# Mutating a minibinder against a cupin domain-containing protein

The target was a cupin domain-containing protein from Burkholderiales.

Target sequence: MTAIARNVISHATLPLAELPGITHRTLAGHEHGLTQLSIWKQTLAPGASTPPHSHDTEEVVLCHAGRGEVHLDGQVHRFGPASSVLLPRDVPHQIFNVGDEPMEITGVFPAAPVGVFDLEAKPMQLPW

Starting minibinder: MSRREEVRREFSRALSRLGAEMMYSGNFEEEIEELIERFRERYREAFGEDSEEARDEIRLLERIRRNHVRLARWLEEQRRRR

In silico complex, binder last:
């Protein structure tokens, strides 16, 4: 069964949501009728970071622009454009823009909707 | 690994630990201020006290502080609303 009403969606028409230092668009996901995939696009301002959080699925983060760090399992890994960041399920992580320009990333999840949990493994309330 | 890169890595690890331990606590703002001040001096030493590179890195430290304070306040507000 599919609840997909439109097969082509212009990104310019999608709602923007915000956290401090972050803008977000759900490029494709539950609100578009998907049940097995979500794609998020986020821009992090210089010096901004995500909250520390985890997902109940794997995530791949694709970096398109900027300089980033992912903090995961007590380790810090740097990344830049044309990189994939591989994030295991249930492991808290935080993504930082460590450059002086906006960082543009895409998150890919094998779920719709996407679970997001704080460090106490409680669901986070996000504006998307 | 250069002295400059070592200092950047040390900062990143200290920031990561602070976030993981204290971002959800009422003390985070004070702790982030203290961390930034400590590394401001370390950056000047590593990049050159009056160099343009040191000034650029210190400006980035200040942006990191500002954004983390805003993020910590947002997280605190979310907890209160639940």
């Amino acid at each position: 069964m599919t609840a997909i009403a439109r097969n082509v969606i212009s990104h310019a028409t999608l709602p923007l949501a915000e956290l401090p230092g972050i803008t977000h668009r759900t490029l494709a996901g539950h609100e578009h009728g998907l049940t097995q995939l979500s794609i998020w696009k986020q821009t992090l301002a210089p010096g901004a970071s995500t909250p520390p959080h985890s997902h109940d699925t794997e995530e791949v983060v694709l970096c398109h622009a900027g300089r980033g760090e992912v903090h995961l399992d007590g380790q810090v890994h740097r990344f830049g454009p044309a990189s994939s960041v591989l994030l295991p399920r249930d492991v808290p992580h935080q993504i930082f823009n460590v450059g002086d320009e906006p960082m543009e990333i895409t998150g890919v999840f094998p779920a719709a909707p996407v679970g997001v949990f704080d460090l106490e493994a409680k669901p986070m309330q996000l504006p998307w | 690994m250069s002295r400059r890169e070592e200092v950047r890595r040390e900062f990143s690890r200290a920031l990561s630990r602070l976030g993981a331990e204290m971002m959800y606590s009422g003390n985070f703002e004070e702790e982030i201020e203290e961390l930034i001040e400590r590394f401001r001096e370390r950056y000047r030493e590593a990049f050159g006290e009056d160099s343009e590179e040191a000034r650029d890195e210190i400006r980035l430290l200040e942006r990191i502080r500002r954004n983390h304070v805003r993020l910590a306040r947002w997280l605190e507000e979310q907890r209160r609303r639940r």

All structures and outcomes here were predicted by computer, and none was measured.

1. The first candidate carried N67E, in the binder's third helix, and predicted affinity increased. Asn67 had rested against the target's Gly47 and Ala48 and hydrogen-bonded to the backbone of Pro46. Glutamate kept the packing but lost the bond, so the contacts did not explain the gain. This candidate became the parent sequence, the base for further mutations.

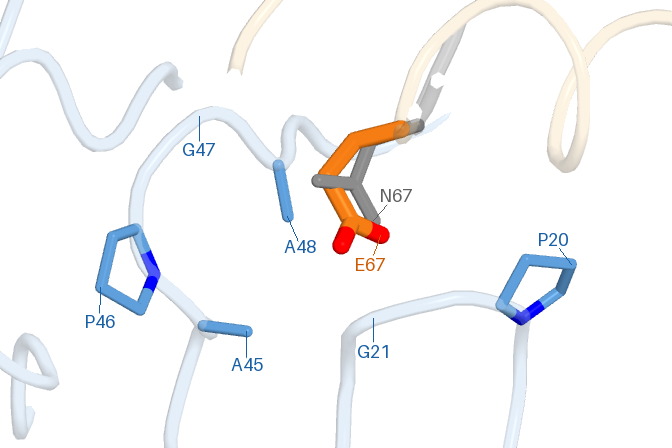
N67E near the target's Pro46, Gly47 and Ala48, with the old side chain in gray, the new one in orange and target residues in blue. Here and below, any dashes link polar atoms that lie close in one sampled model; a bond that most other predictions lack is treated as absent in the text.

2. With L71F, one turn further along that helix, predicted affinity decreased sharply. Leu71 had touched the target's Pro51, and phenylalanine reached Leu19 as well. Contacts also shifted at the binder's distant Ser16 and Tyr24, suggesting that the rigid ring fitted this nonpolar patch only by nudging the whole binder. Leucine stayed.

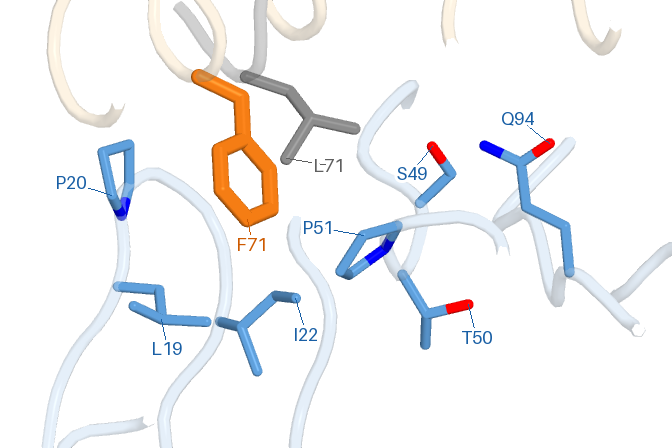
L71F beside the target's Leu19, Pro20 and Pro51.

3. S12L, in the first helix, decreased predicted affinity. Ser12 had hydrogen-bonded to the target's Glu69 and lain against Val76, whereas leucine met Val98. A leucine side chain has no hydrogen bond to offer a carboxylate, which may account for the loss. The mutation was dropped.

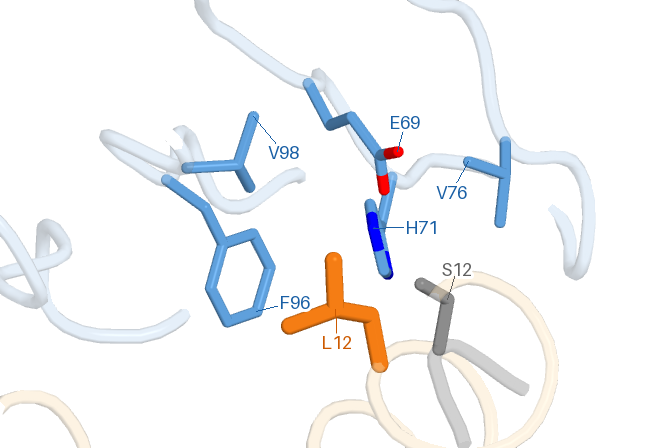
S12L among the target's Glu69, Val76 and Val98.

4. Predicted affinity increased with M23F, in the loop after the first helix. Met23 had made no lasting contact in the parent sequence, but phenylalanine settled against the target's Pro51 and Pro52. Aromatic faces pair well with proline rings, a likely source of the improvement. M23F was carried forward.

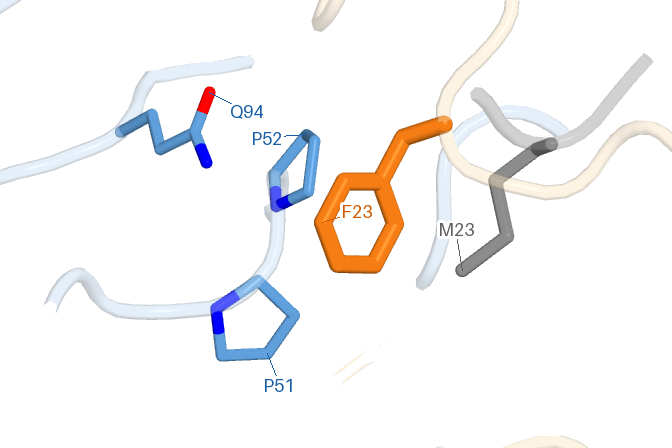
M23F near the target's Pro51 and Pro52, with the old binder overlaid on the new pose.

5. Next door, Y24E brought a decrease in predicted affinity. Tyr24 had hydrogen-bonded to the backbone of the target's Pro52 and packed against that residue, Asp118 and Leu119. Glutamate held none of these contacts, and the binder's Phe23 slipped off its prolines. Losing the ring and bringing a negative charge near the target's Asp118 may both have hurt, and tyrosine was retained.

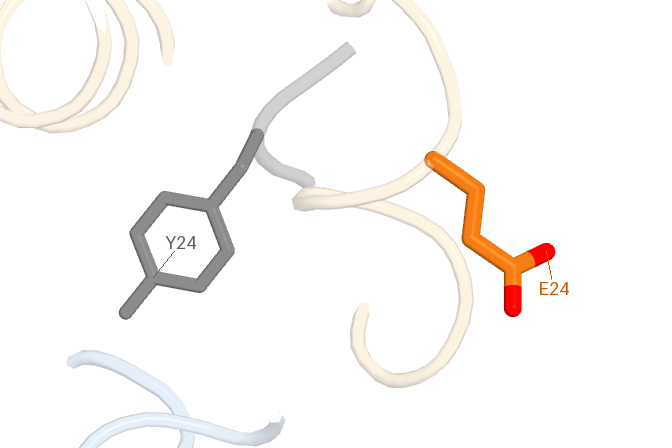
Y24E, with the old binder overlaid on the new pose and no target residue near enough to draw.

6. S16Y, A20M and F47L came together, and predicted affinity increased. In the first helix, Tyr16 kept serine's contact with the target's His71 and extended to Gly74, hydrogen-bonding to its backbone. Ala20 had only grazed the target's Leu119, while methionine reached Pro52, Pro92 and His93. Position 47, in the second helix, had no stable target contact in either form. The longer side chains plausibly filled unused space, although no mutation was tested alone. All three joined the parent sequence.

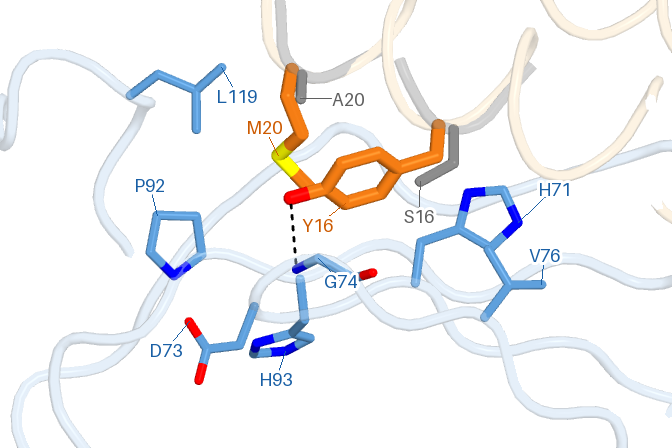
S16Y and A20M with the target's His71, Gly74, Pro92 and His93.

7. The reversion E67N left predicted affinity essentially unchanged. Both side chains lay against the target's Gly47 and Ala48, while the binder's His68 switched its hydrogen bond from the target's Ser49 to Gln94. Glutamate's earlier advantage thus seemed to depend on the surrounding sequence. The parent sequence kept Glu67.

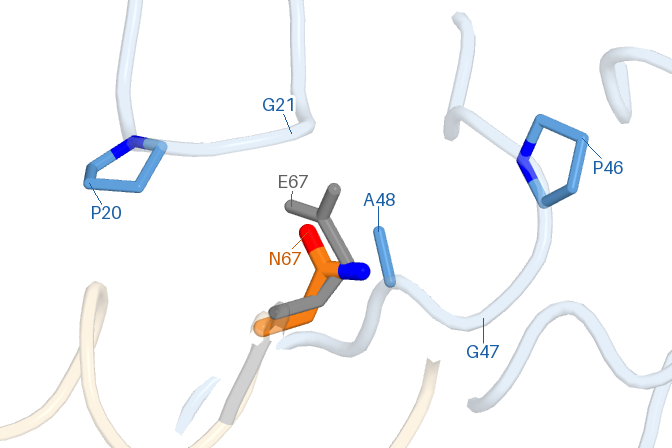
E67N beside the target's Pro46, Gly47 and Ala48.

8. Combining M20Y, R63E and R70L caused a large decrease in predicted affinity. In the parent sequence, Met20 had met the target's Pro52, Pro92 and His93, Arg63 its Pro46 and Asp100, and Arg70 its Pro20. The candidate could not be placed reliably on the target, leaving its contacts unknown. Repulsion between the new Glu63 and the target's Asp100 was one possible cause, but the mutations could not be judged separately. None was kept.

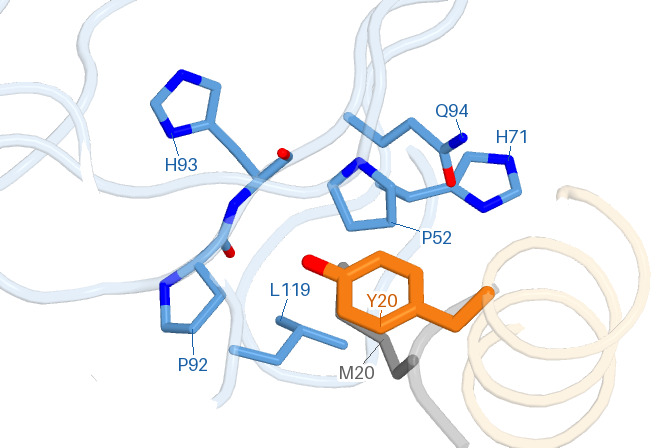
M20Y near the target's Pro52, Pro92 and His93.

9. R82H, at the binder's last residue, made no appreciable difference to predicted affinity. Arginine had lacked a settled partner, and histidine touched the target's Gln125. Chain ends are often mobile, so a contact there may have been worth little. Arg82 remained.

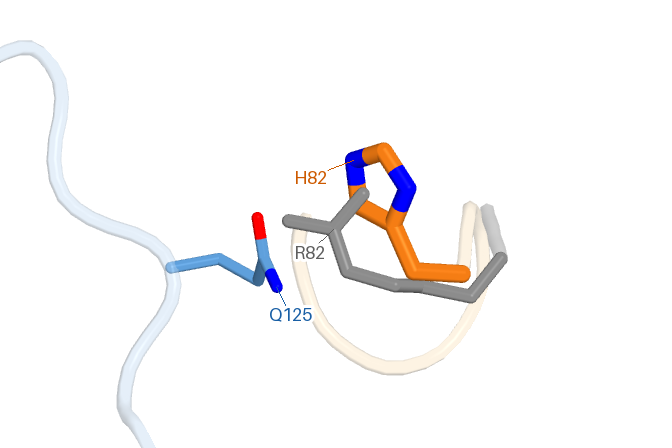
R82H next to the target's Gln125.

10. Predicted affinity decreased steeply with H68V, in the third helix. His68 had hydrogen-bonded to the target's Ser49 and leaned on Phe96, and the valine candidate had no dependable binding arrangement. Valine is shorter, lacks a polar group and is less comfortable in a helix, any of which could have mattered. The parent sequence stood.

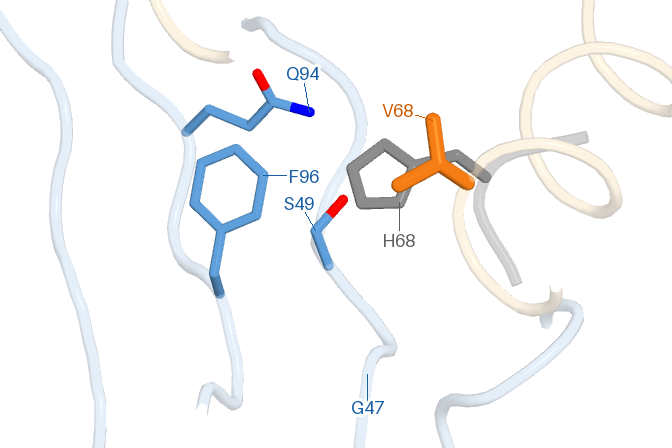
H68V overlaid on the earlier design's pose, near the target's Ser49 and Phe96.

11. R63T, also in the third helix, greatly decreased predicted affinity. Arginine had stretched along the target's Pro46 to Asp100, while threonine only brushed Pro46 and Gly47. This site probably rewarded both reach and a positive charge near the aspartate, a reading consistent with candidate 8. Arg63 was retained.

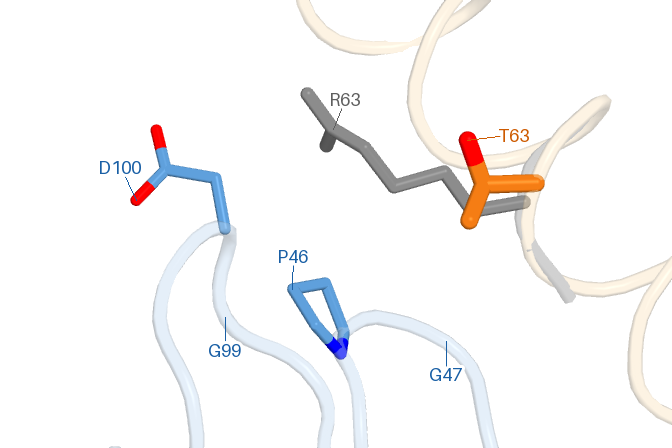
R63T with the target's Pro46, Gly47 and Asp100.

12. For the candidate bearing Y16S, R70I and R82T, predicted affinity decreased substantially. It gave up the tyrosine that had engaged the target's His71 and Gly74, along with the arginine at position 70 that had covered the target's Pro20. The binder's Arg82 had no regular contact to lose. No trustworthy complex emerged to show which change mattered, and all were discarded.

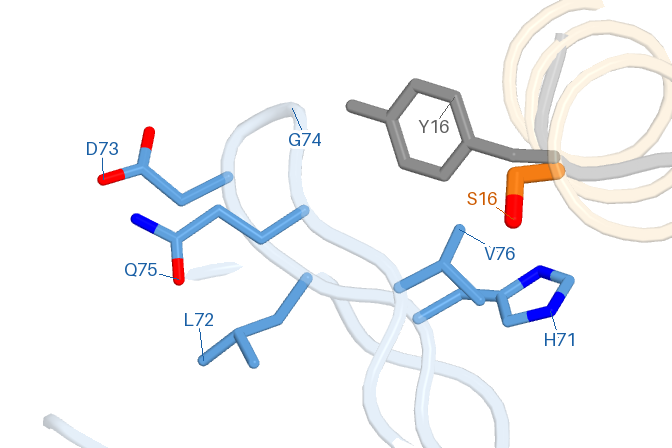
Y16S overlaid on the earlier design's pose, beside the target's His71 and Gly74.

13. S12M, M20R and F23Y together produced a steep decrease in predicted affinity. The binder's position was too uncertain to read new contacts. Chemically, the set removed the hydroxyl that had bonded to the target's Glu69, put a charge by its Pro52 and Pro92, and added a hydroxyl to the ring facing Pro51 and Pro52. Any of these could have been responsible, and the parent sequence was unchanged.

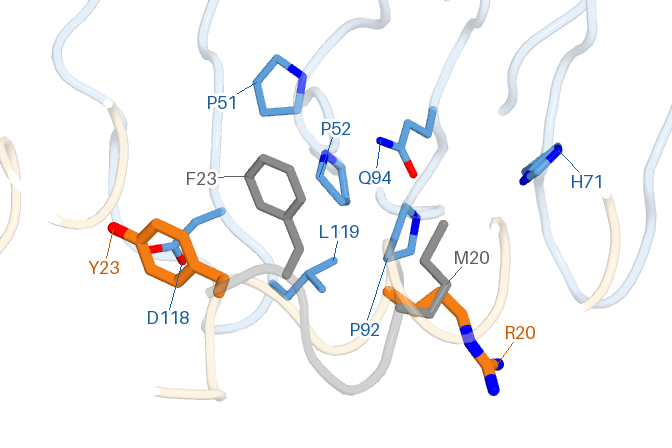
M20R and F23Y overlaid on the earlier design's pose, with the target's Pro51, Pro52 and Pro92.

14. With S12H, L71I and R82K, predicted affinity decreased greatly. His12 touched the target's Glu69, His71 and Val98 and bonded to His71 through its own backbone, but serine's bond to Glu69 was gone. Ile71 kept leucine's partners, the target's Leu19, Pro20 and Pro51, and Lys82 reached its Gln125. Meanwhile the binder's Leu15, Met20 and Leu60 each lost some packing, hinting that the new contacts came at the expense of the wider fit. The candidate was set aside.

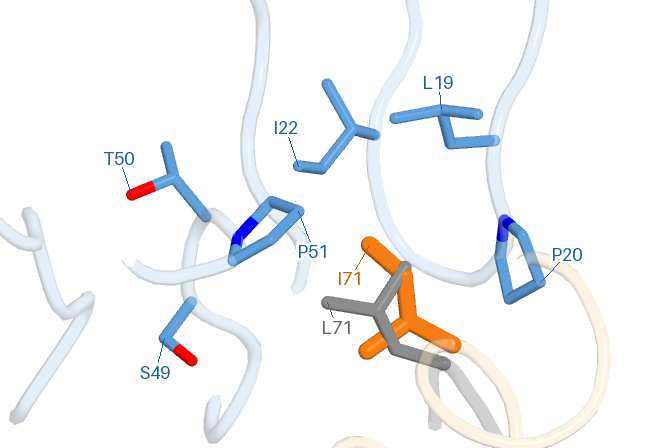
L71I against the target's Leu19, Pro20 and Pro51.

15. S12L returned alongside I64T and W74I, and predicted affinity decreased sharply. Leu12 traded the bond to the target's Glu69 for contact with Phe96 and Val98, and Thr64 added a hydrogen bond to the backbone of the target's Gly47. Late in the third helix, Trp74 had spanned the target's Leu19, Pro20 and Pro127, of which isoleucine reached only Pro20. That shrunken footprint may have compounded the penalty seen earlier for S12L alone. Nothing was carried forward.

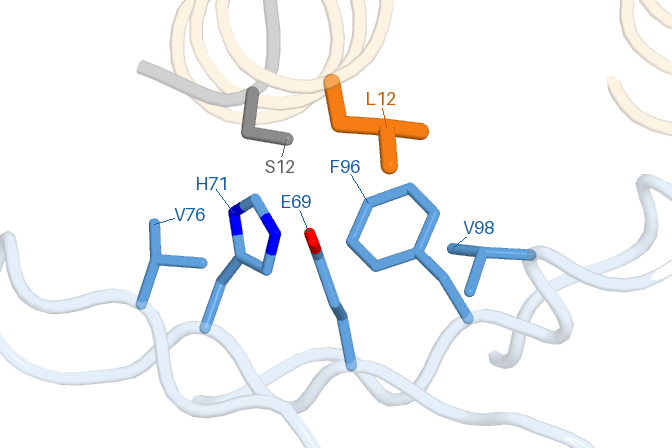
S12L near the target's Glu69, Phe96 and Val98.

16. R8K, W74V and R82Y led to a large decrease in predicted affinity. Lys8 drew back from the target's Arg78, where Arg8 had pressed against a like charge, and Tyr82 hydrogen-bonded to the target's Gln125. Val74, however, held on to the target's Pro20 while losing Leu19 and Pro127. The resemblance to candidate 15 pointed to tryptophan's broad ring as important, though neither candidate isolated it. These mutations were dropped.

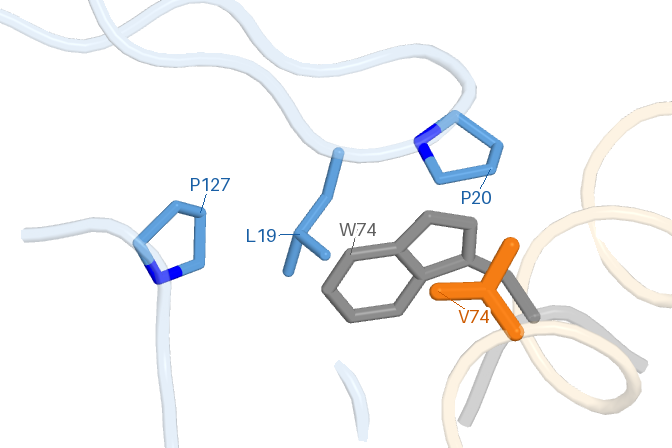
W74V with the target's Leu19, Pro20 and Pro127.

17. H68L decreased predicted affinity severely. As with valine, no reliable complex was modelled. In this parent sequence, a nonpolar side chain apparently could not replace a histidine that both bonded to the target's Ser49 and touched Phe96. The candidate was not adopted.

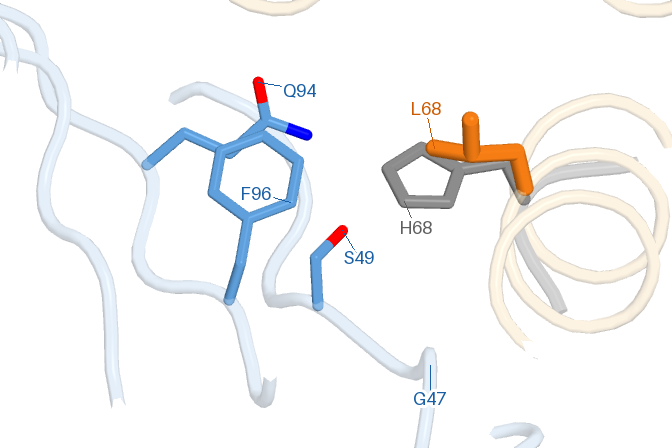
H68L overlaid on the earlier design's pose, beside the target's Ser49, Gln94 and Phe96.

18. When L60F, E67N and H68L were combined, predicted affinity increased. Phe60 sat on the target's Val98, as leucine had. Leu68 kept the contact with the target's Phe96 without the bond to Ser49, while Asn67 retained its packing and gained hydrogen bonds to the target's backbone at Pro46 and Gly47. Elsewhere, the binder's Glu5 formed a salt bridge with the target's Arg78. Alone, E67N had been neutral and H68L very costly, so the effect of position 68 depended on its neighbors. Asparagine's bonds may have compensated for histidine's, although L60F was never tested separately. All three were kept.

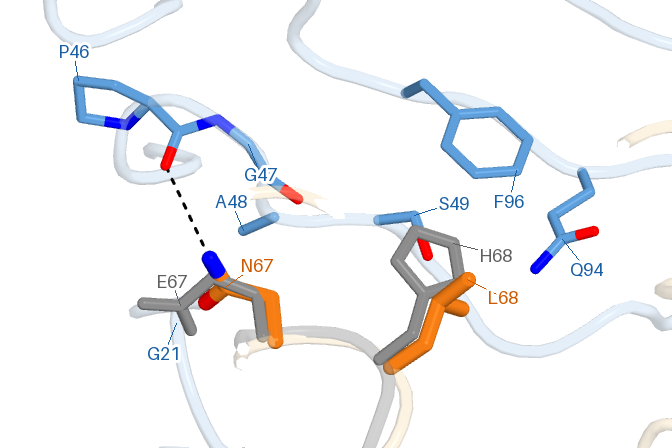
E67N and H68L with the target's Pro46, Gly47, Ser49 and Phe96.

Candidate 18 was the best design overall, with a predicted affinity far above that of the start. It carried S16Y, A20M, M23F, F47L, L60F and H68L, with position 67 back at its original asparagine.

Final minibinder: MSRREEVRREFSRALYRLGMEMFYSGNFEEEIEELIERFRERYREALGEDSEEARDEIRFLERIRRNLVRLARWLEEQRRRR

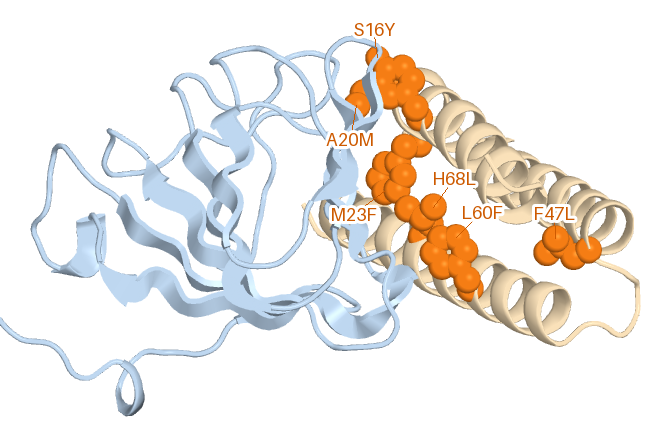
The whole final complex, with the target in pale blue, the binder in pale orange and side chains that differ from the start as orange spheres.

The predictions favored a binder that covered this target's prolines and nearby nonpolar surface with large side chains. In the binder's loop, that meant aromatic rings: Phe23 on the target's Pro51 and Pro52, and Tyr24 across its Pro52, Asp118 and Leu119. The first helix did best with a small hydrogen-bond donor, Ser12, facing the target's Glu69. Tyr16 and Met20 extended that helix's reach to the target's Gly74, Pro92 and His93, though their support came only from combined mutations.

In the third helix, the predictions preferred a long, positive Arg63 by the target's Asp100, leucine at 71 against its Leu19 and Pro51, and probably the broad Trp74 over its Leu19, Pro20 and Pro127. Position 68, facing the target's Phe96, suited a hydrogen-bonding histidine, or leucine when accompanied by Phe60 and Asn67.

The changes to avoid, by these predictions, were bulky residues at binder position 12, glutamate at 24, a short or possibly an acidic residue at 63, phenylalanine at 71, a lone swap to valine or leucine at 68 and, most likely, smaller side chains at 74. An extra contact at the binder's tail brought no evident gain in predicted affinity.